# Mutating a minibinder against shikimate kinase

The target is shikimate kinase from Marinimicrobia bacterium.

Target sequence: MQKNNEHIFLIGMMGSGKTSVGKFLSKQLNIPIIDSDSYIIEKLKMTTEKIFKNYGEKKFRILEKECLEKNLNGKQCIFSMGGGSILNEKNRSIFKNSKNTFLFQCSALTSKSRIKNDDKSMRPLIEKNNLEQDLQTIWLKRKKMYKECATHTIITDNKTIENISMEILSILNES

Starting binder: MSSRRRRRIRRFLRRLAIILKALLRILSDRAHHAKNPEERRRFSEISRIIALILIAVLKIRFRLRNQ

Modelled complex:
Amino acid sequence: MQKNNEHIFLIGMMGSGKTSVGKFLSKQLNIPIIDSDSYIIEKLKMTTEKIFKNYGEKKFRILEKECLEKNLNGKQCIFSMGGGSILNEKNRSIFKNSKNTFLFQCSALTSKSRIKNDDKSMRPLIEKNNLEQDLQTIWLKRKKMYKECATHTIITDNKTIENISMEILSILNES
Amino acid sequence: MSSRRRRRIRRFLRRLAIILKALLRILSDRAHHAKNPEERRRFSEISRIIALILIAVLKIRFRLRNQ
């Protein structure tokens, strides 16, 4: 049957709205959400920043792949995948072969705004970093891979969670 | 529910969704051309209600695929 191929994959840069929209859709459709960053954070009991510092990017990418592979053969899920998940070739193949892979695309400015709004604690990073420039640089390096993997692209600039979710629901409702 | 009845309901809900989407476009246009903030708020509030109804319609239609 089509159950394993009916997973919903949300991919895109950090701050593009994947997790918020994924949680909303999970509630509306009664489909479990799996967030790869949350999976890794719960497994290692530390923030992604500390994981990168203590264990490196290689370990993080292994755990991203593990999250995806562990749940592919189960019941339909909504996967909110970390921004770097498309760097792994096997992950790209999974996303590309699904009819329900949604790329969340937005400007670096929108991403920056959403990241700041989700974490209101004062962080030294905010005062010292070039977050918008870094996001733009990462997007330019990765955009070809994102575009090749996605079956649908959703522009999330200037849209609410509800508006983005309506677009996805409309696409999911196509016969 | 029979397969035939399910398909009929899904077609009805698709048509309803089309109407609700058209209404949202009209309300968005009205809000953008509103003469004062109170009128803009009224159109935006009605738009929010219609959007919630549309989400419910699409959710029900999606679930009927899986029965």
């Amino acid at each position: 049957m089509q159950k394993n191929n009916e997973h919903i994959f949300l991919i895109g840069m950090m701050g593009s709205g994947k997790t918020s929209v994924g949680k909303f859709l999970s509630k509306q459709l009664n489909i479990p959400i799996i967030d790869s960053d949350s999976y890794i954070i719960e497994k290692l009991k530390m923030t992604t920043e500390k994981i990168f510092k203590n264990y490196g990017e290689k370990k993080f990418r292994i755990l991203e792949k593990e999250c995806l592979e562990k749940n592919l053969n189960g019941k339909q899920c909504i996967f909110s995948m970390g921004g770097g998940s498309i760097l792994n070739e096997k992950n790209r193949s999974i996303f590309k072969n699904s009819k329900n892979t949604f790329l969340f695309q937005c400007s670096a400015l929108t991403s920056k705004s959403r990241i700041k709004n989700d974490d209101k604690s004062m962080r030294p990073l905010i005062e010292k970093n070039n977050l918008e420039q870094d996001l733009q640089t990462i997007w330019l390096k990765r955009k070809k891979m994102y575009k090749e993997c996605a079956t649908h692209t959703i522009i999330t600039d200037n849209k609410t969670i509800e508006n983005i979710s309506m677009e996805i629901l409309s696409i999911l409702n196509e016969s | 529910m029979s397969s035939r009845r399910r398909r009929r309901i899904r077609r009805f809900l698709r048509r309803l969704a089309i109407i609700l989407k058209a209404l949202l476009r009209i309300l968005s246009d009205r809000a953008h051309h509103a003469k004062n903030p109170e009128e803009r708020r009224r159109f935006s509030e009605i738009s929010r209600i219609i959007a919630l109804i549309l989400i419910a319609v699409l959710k029900i239609r999606f679930r009927l695929r899986n029965q």

All structures and binding effects described here were predicted by computation, and none was measured.

## The target's L29, I31 and C-terminus

Trial 1 made K21M and F62A in the starting binder, and the pair was predicted to diminish binding greatly. In the parent sequence, K21 on the first helix hydrogen-bonded to target S170, while F62 on the second lay against target L29, I31 and L172. The variant could not be placed on the target with confidence. Methionine cannot make lysine's hydrogen bond, and alanine would leave much of that hydrophobic patch uncovered, so either loss might have been responsible.

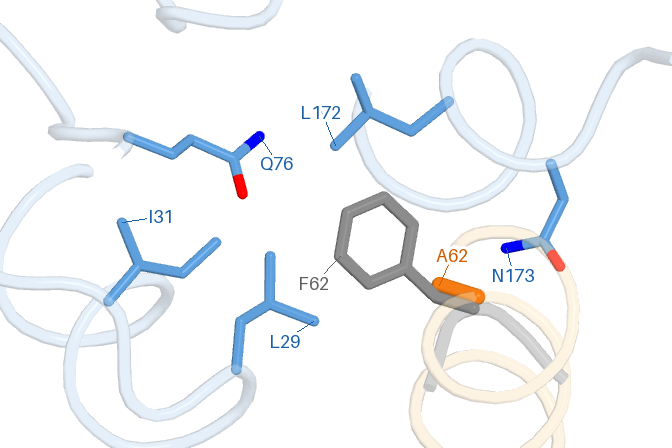
F62A, laid onto the earlier design's pose, near target L29, I31 and L172, with the old side chain gray, the new one orange and target residues blue. The close-ups each come from a single predicted structure, whose polar contacts are dashed; the discussion ignores those that don't recur across predictions.

Trial 2 tested I19A, which left the modelled interaction about as strong as before. Neither side chain at this first-helix position made lasting contact with the target. Elsewhere, binder R65 picked up a hydrogen bond to target S175, with no evident benefit.

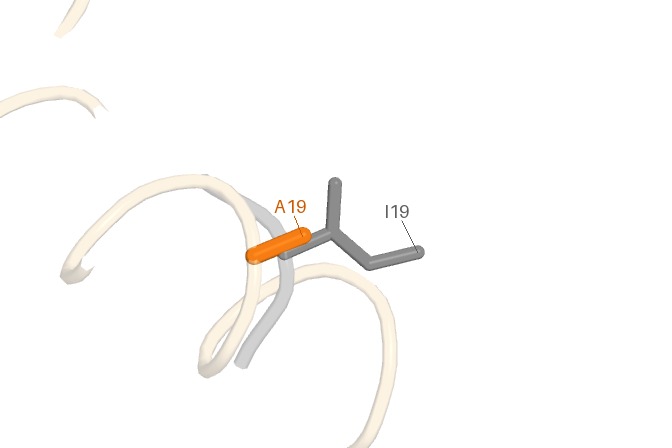
I19A, with no target residue close enough to be drawn.

In trial 3, R61H with F62W made little difference to predicted binding. Binder R61 had rested on target N173 and hydrogen-bonded to both its side chain and backbone; histidine kept all but the backbone bond. W62 still covered target L29 and I31, lost L172, and bonded to N173 through its own backbone, while binder A51 lost target M166. The patch apparently had room for a larger ring but offered no clear reward for it.

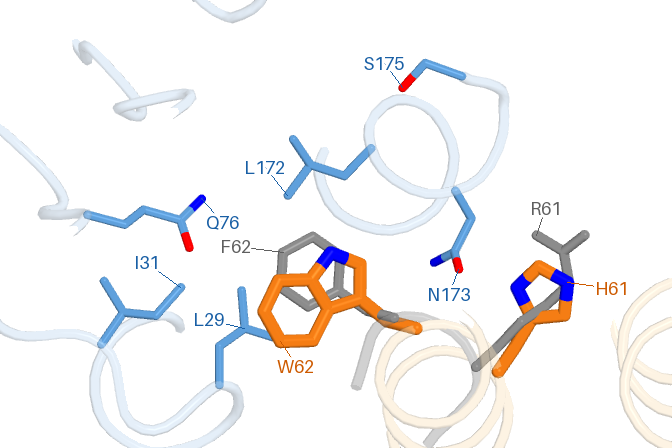
F62W and R61H beside target L29, I31, L172 and N173.

Trial 4 combined R10M and R61K, giving a variant that was less likely to bind, by the model. Binder R10 had only grazed target N173, and M10 had no stable contact. K61 kept the positive charge but lost arginine's hydrogen bonds and close fit to N173. The binder also shifted: its L24 met target M166, its R48 formed a salt bridge with target E162, and its A51 moved from M166 to E162, while its F62 came away from I31 and L172. Those losses may have outweighed the new salt bridge, though neither mutation was tested alone.

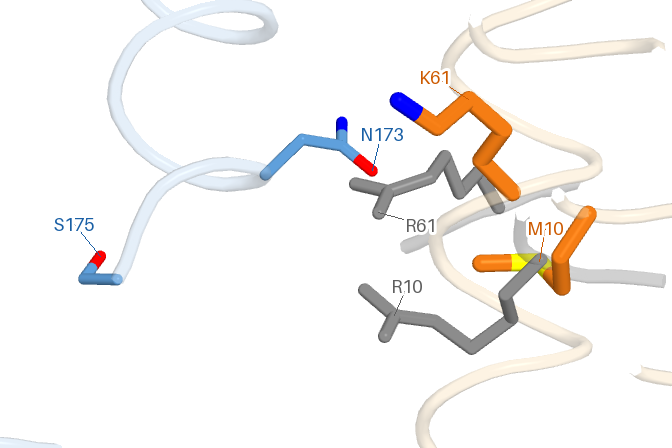
R61K and R10M with target N173 and S175.

With R65M in trial 5, predicted binding was essentially unchanged. Binder R65 had hydrogen-bonded to the backbone of target L172, but it also sat near the like charge of target K99. Methionine removed both the bond and the repulsion, and lay against N173 and S175 instead. The gains and losses may have cancelled.

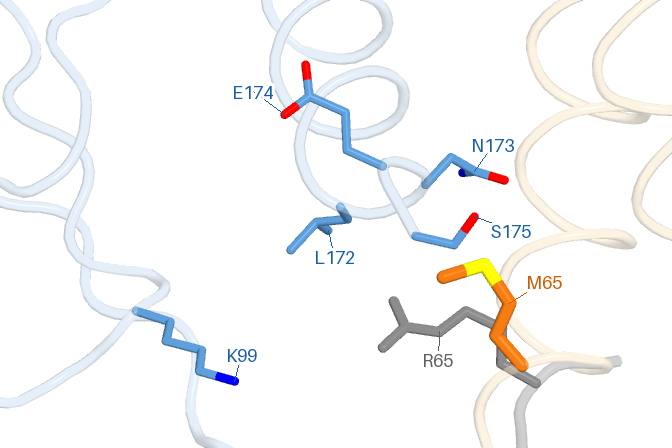
R65M among target K99, L172, N173 and S175.

Trial 6 paired L52M with R61M and was predicted to boost binding. Binder position 52 had no persistent target contact with either residue. M61 gave up arginine's hydrogen bonds to target N173 but stayed snug against it, so those bonds appeared dispensable. A flexible, uncharged chain may cover N173 at a lower cost in shedding water, although L52M could also have contributed. This variant became the parent sequence.

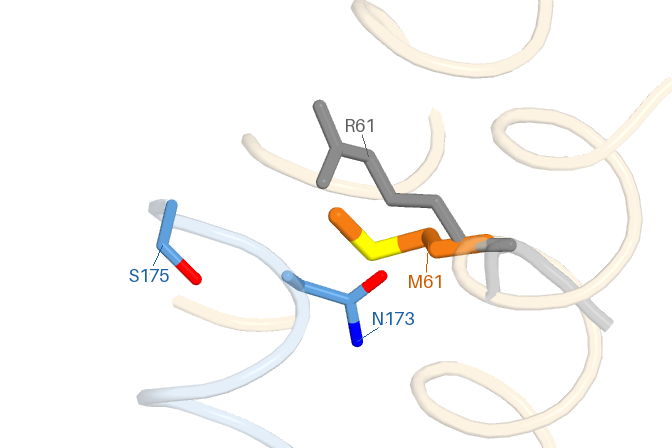
R61M next to target N173 and S175.

## Around target Q28, M166 and S170

Trial 7 introduced K59V, and the modelled interaction got much stronger. K59, on the binder's second helix, had lain against target Q28 alone. Valine kept that contact and added L29 and L169, leucines from separate stretches of the target chain. Binder I55 also settled against Q28, and binder R65 gained contact with S175 and a hydrogen bond to the N173 backbone. A compact hydrophobic group probably suited the space between the leucines better than a long, charged one. The gain belonged to this single mutation, which was carried forward.

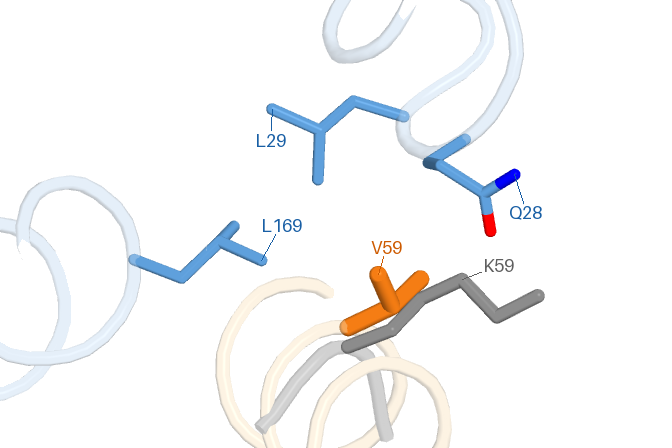
K59V with target Q28, L29 and L169.

Trial 8, L24K plus M52R, neither boosted nor diminished predicted binding appreciably. At binder position 24, lysine leaned on target M166 as leucine had, presumably using the hydrocarbon part of its chain. Binder M52 had brushed target F24 and E162, whereas R52 only brushed E162 and formed no salt bridge. Binder R65 lost its bond to the N173 backbone. Placing a positive charge near an acidic residue did not, in this case, make an ion pair.

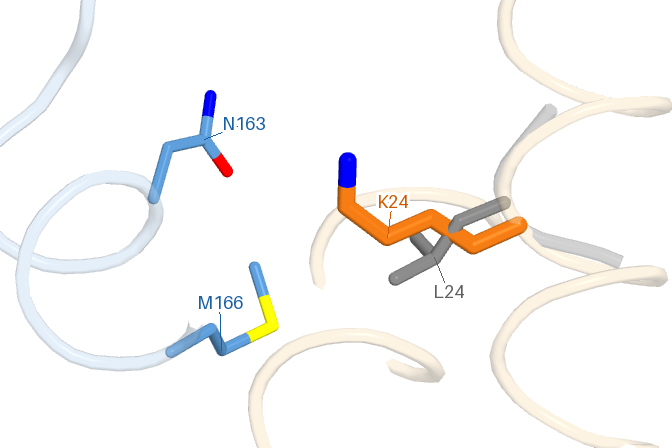
L24K near target N163 and M166.

After R14E and K21E in trial 9, the binder was about as likely to bind as the parent sequence, by the model. Binder R14 lost its marginal contact with target N173, and the hydrogen bond from binder K21 to target S170 gave way to a faint touch from glutamate. That bond therefore seemed unnecessary here. This made F62A the likelier cause in trial 1, although methionine at position 21 was never tested separately.

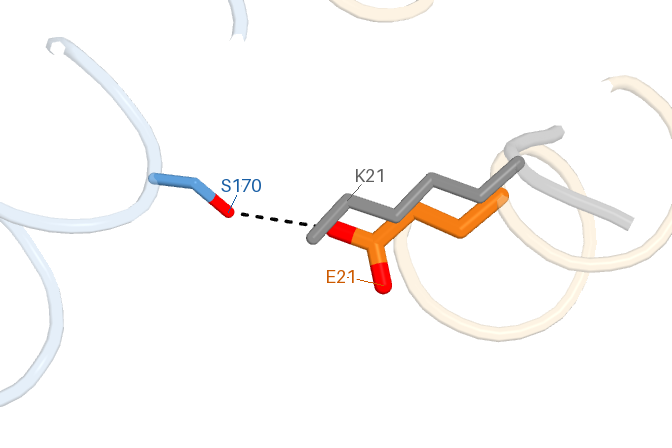
K21E beside target S170.

Trial 10 tried L24Q alone, and the strength of the modelled interaction hardly moved. Binder L24 had sat against target M166, while glutamine left it and only skimmed N163. Binder R65 again lost its bond to the N173 backbone. With leucine, lysine and glutamine all tolerated, position 24 looked peripheral.

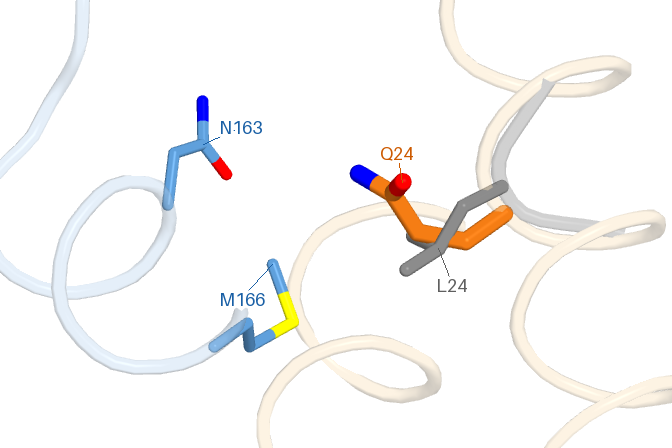
L24Q near target N163 and M166.

## Along the target helix from E162 to N173

Trial 11 brought together R48Y and L58T, and the modelled interaction got much weaker. Binder R48 had no settled contact, and tyrosine there reached target E162. Binder L58 had been wedged against target M166 and L169; threonine lost both and kept only the backbone hydrogen bond to N173. Binder A51 also left M166. The likely cause was L58T, since threonine is shorter, more polar and less at home in a helix, but this trial did not separate the mutations.

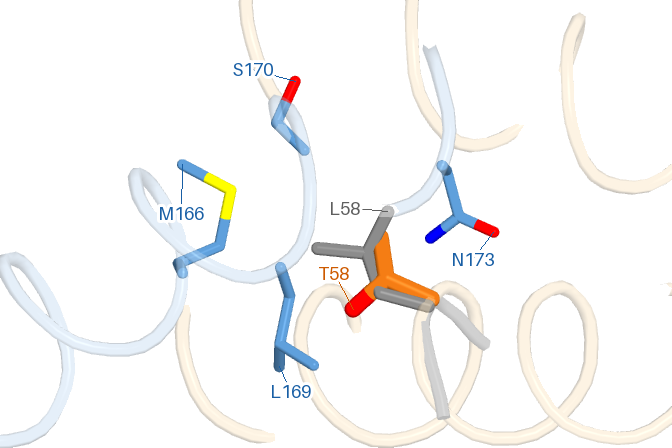
L58T facing target M166, L169, S170 and N173.

In trial 12, A51I and F62L made the binder more likely to bind, by the model. At binder position 51, alanine's contact with target M166 was replaced by isoleucine's with E162. L62 lay against target L172 and N173, giving up phenylalanine's contacts with L29 and I31 and its backbone bond to N173.

Neighbouring binder residues adjusted too: M52 closed on target E162, I55 reached L169, and L58 traded M166 for S170, while R65 left S175. The helix may have seated better with more bulk at one end of the interface and less at the other. Neither mutation could be credited alone, and both entered the parent sequence.

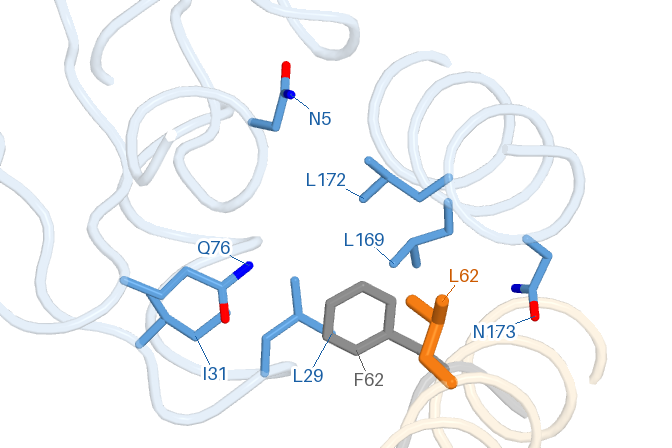
F62L with target L29, I31, L172 and N173.

Trial 13 made I55W and L58I, which together were predicted to diminish binding sharply. Binder I55 had occupied the middle of the interface, touching target F24, Q28, E162, M166 and L169, and binder L58 had covered L169 and S170. No reliable bound arrangement emerged for the variant, so its new contacts were unknown. Tryptophan may have been too large for so enclosed a site. Isoleucine, like the earlier threonine, branches close to the backbone and may have been unable to match leucine's fit.

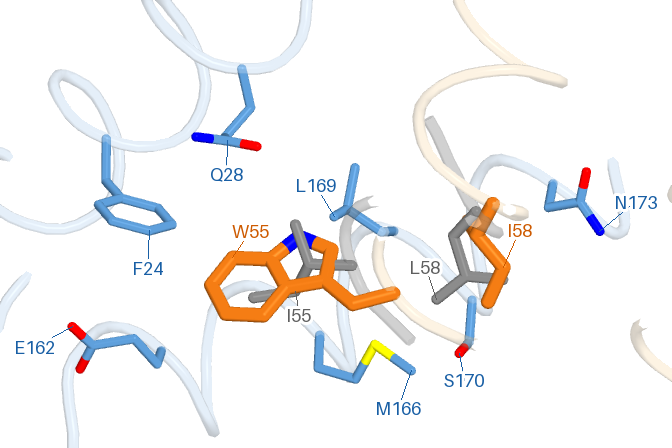
I55W and L58I with target F24, Q28, E162, M166, L169 and S170.

## The edges of the interface

The R65K mutation of trial 14 left predicted binding roughly level. Lysine kept arginine's hydrogen bonds to the backbone of target L172 and N173 and extended them to S175. Binder R10 and the backbone of binder L62 also bonded to N173. These extra bonds brought no clear gain, perhaps because water competes well for groups at the end of a chain.

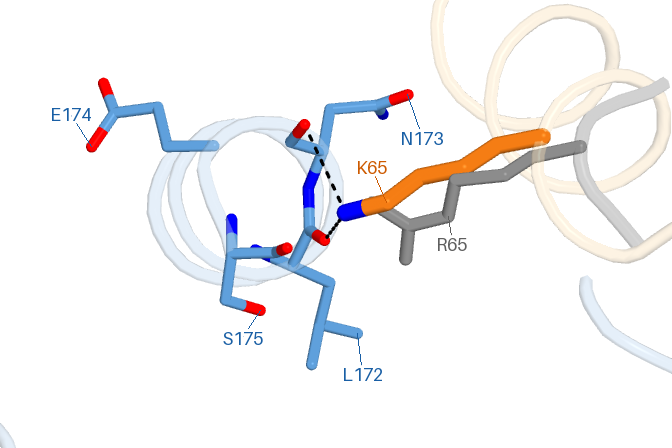
R65K beside target L172, N173 and S175.

Trial 15 tested A17S, and the modelled interaction held steady. Neither alanine nor serine at this position in the binder's first helix engaged the target consistently, so the added hydroxyl had no apparent partner there.

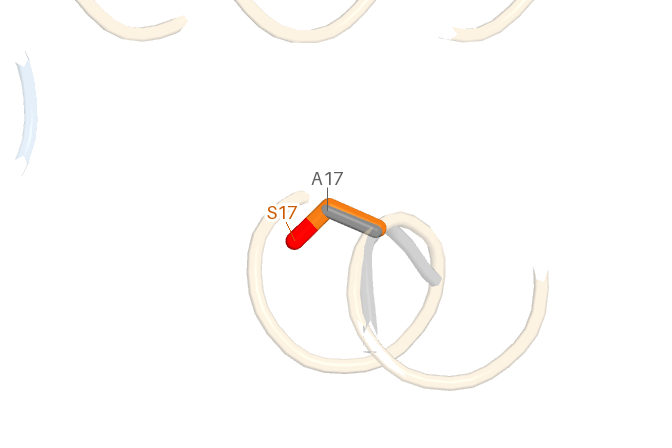
A17S, with no target residue near enough to be shown.

For trial 16, L16I with R48Y, the model found binding about as likely as before. Binder position 16 had no regular target contact before or after. Y48 rested on target E162, which arginine had only just reached. Its tolerance here supported L58T as the damaging mutation in trial 11, although the parent sequence had changed in between.

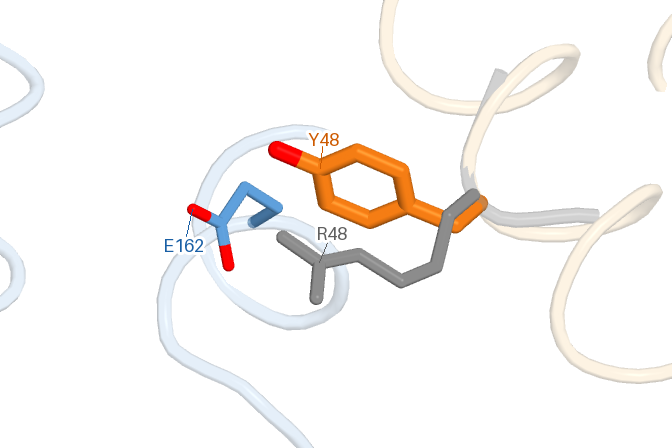
R48Y next to target E162.

## The whole interface

The best design overall came from trial 12 and carried A51I, L52M, K59V, R61M and F62L. It was far more likely to bind than the starting design, by the model, and its interface was predicted with confidence.

Final binder: MSSRRRRRIRRFLRRLAIILKALLRILSDRAHHAKNPEERRRFSEISRIIIMILIAVLVIMLRLRNQ

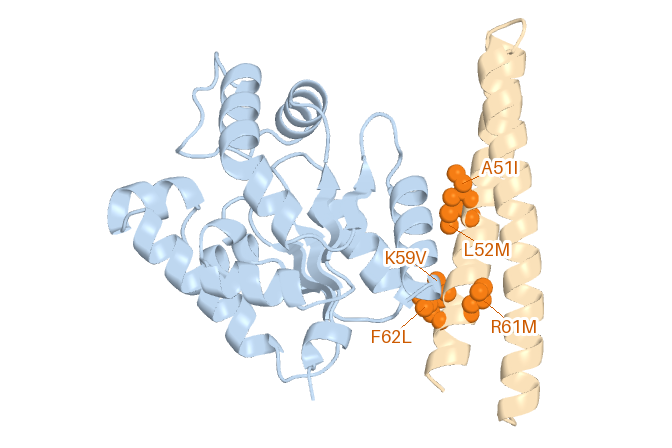
The whole final complex, with the target pale blue, the binder pale orange and the side chains that differ from the start shown as orange spheres.

The predictions favored a largely hydrophobic face on the binder's second helix, laid across target F24, Q28, L29 and the helix from E162 to N173. At its centre they favored keeping binder I55 and L58, with L54 against target M166, and a compact nonpolar residue at position 59 to reach target L29 and L169. That valine was the clearest single gain.

Around this core, the favored binder had I51 and M52 against target E162, M61 on N173, and L62 on L172 and N173, although these mutations arrived in pairs. Binder R63 and R65 supplied hydrogen bonds to the target backbone, but position 65 also accepted lysine or methionine, and the first helix tolerated most mutations tried.

The predictions argued against alanine at binder position 62, tryptophan at 55, threonine or isoleucine at 58, and lysine at 61, each seen only alongside another mutation. They gave little reason to add hydrogen bonds or charges at the rim, and favored a close fit of medium-sized nonpolar side chains in the middle.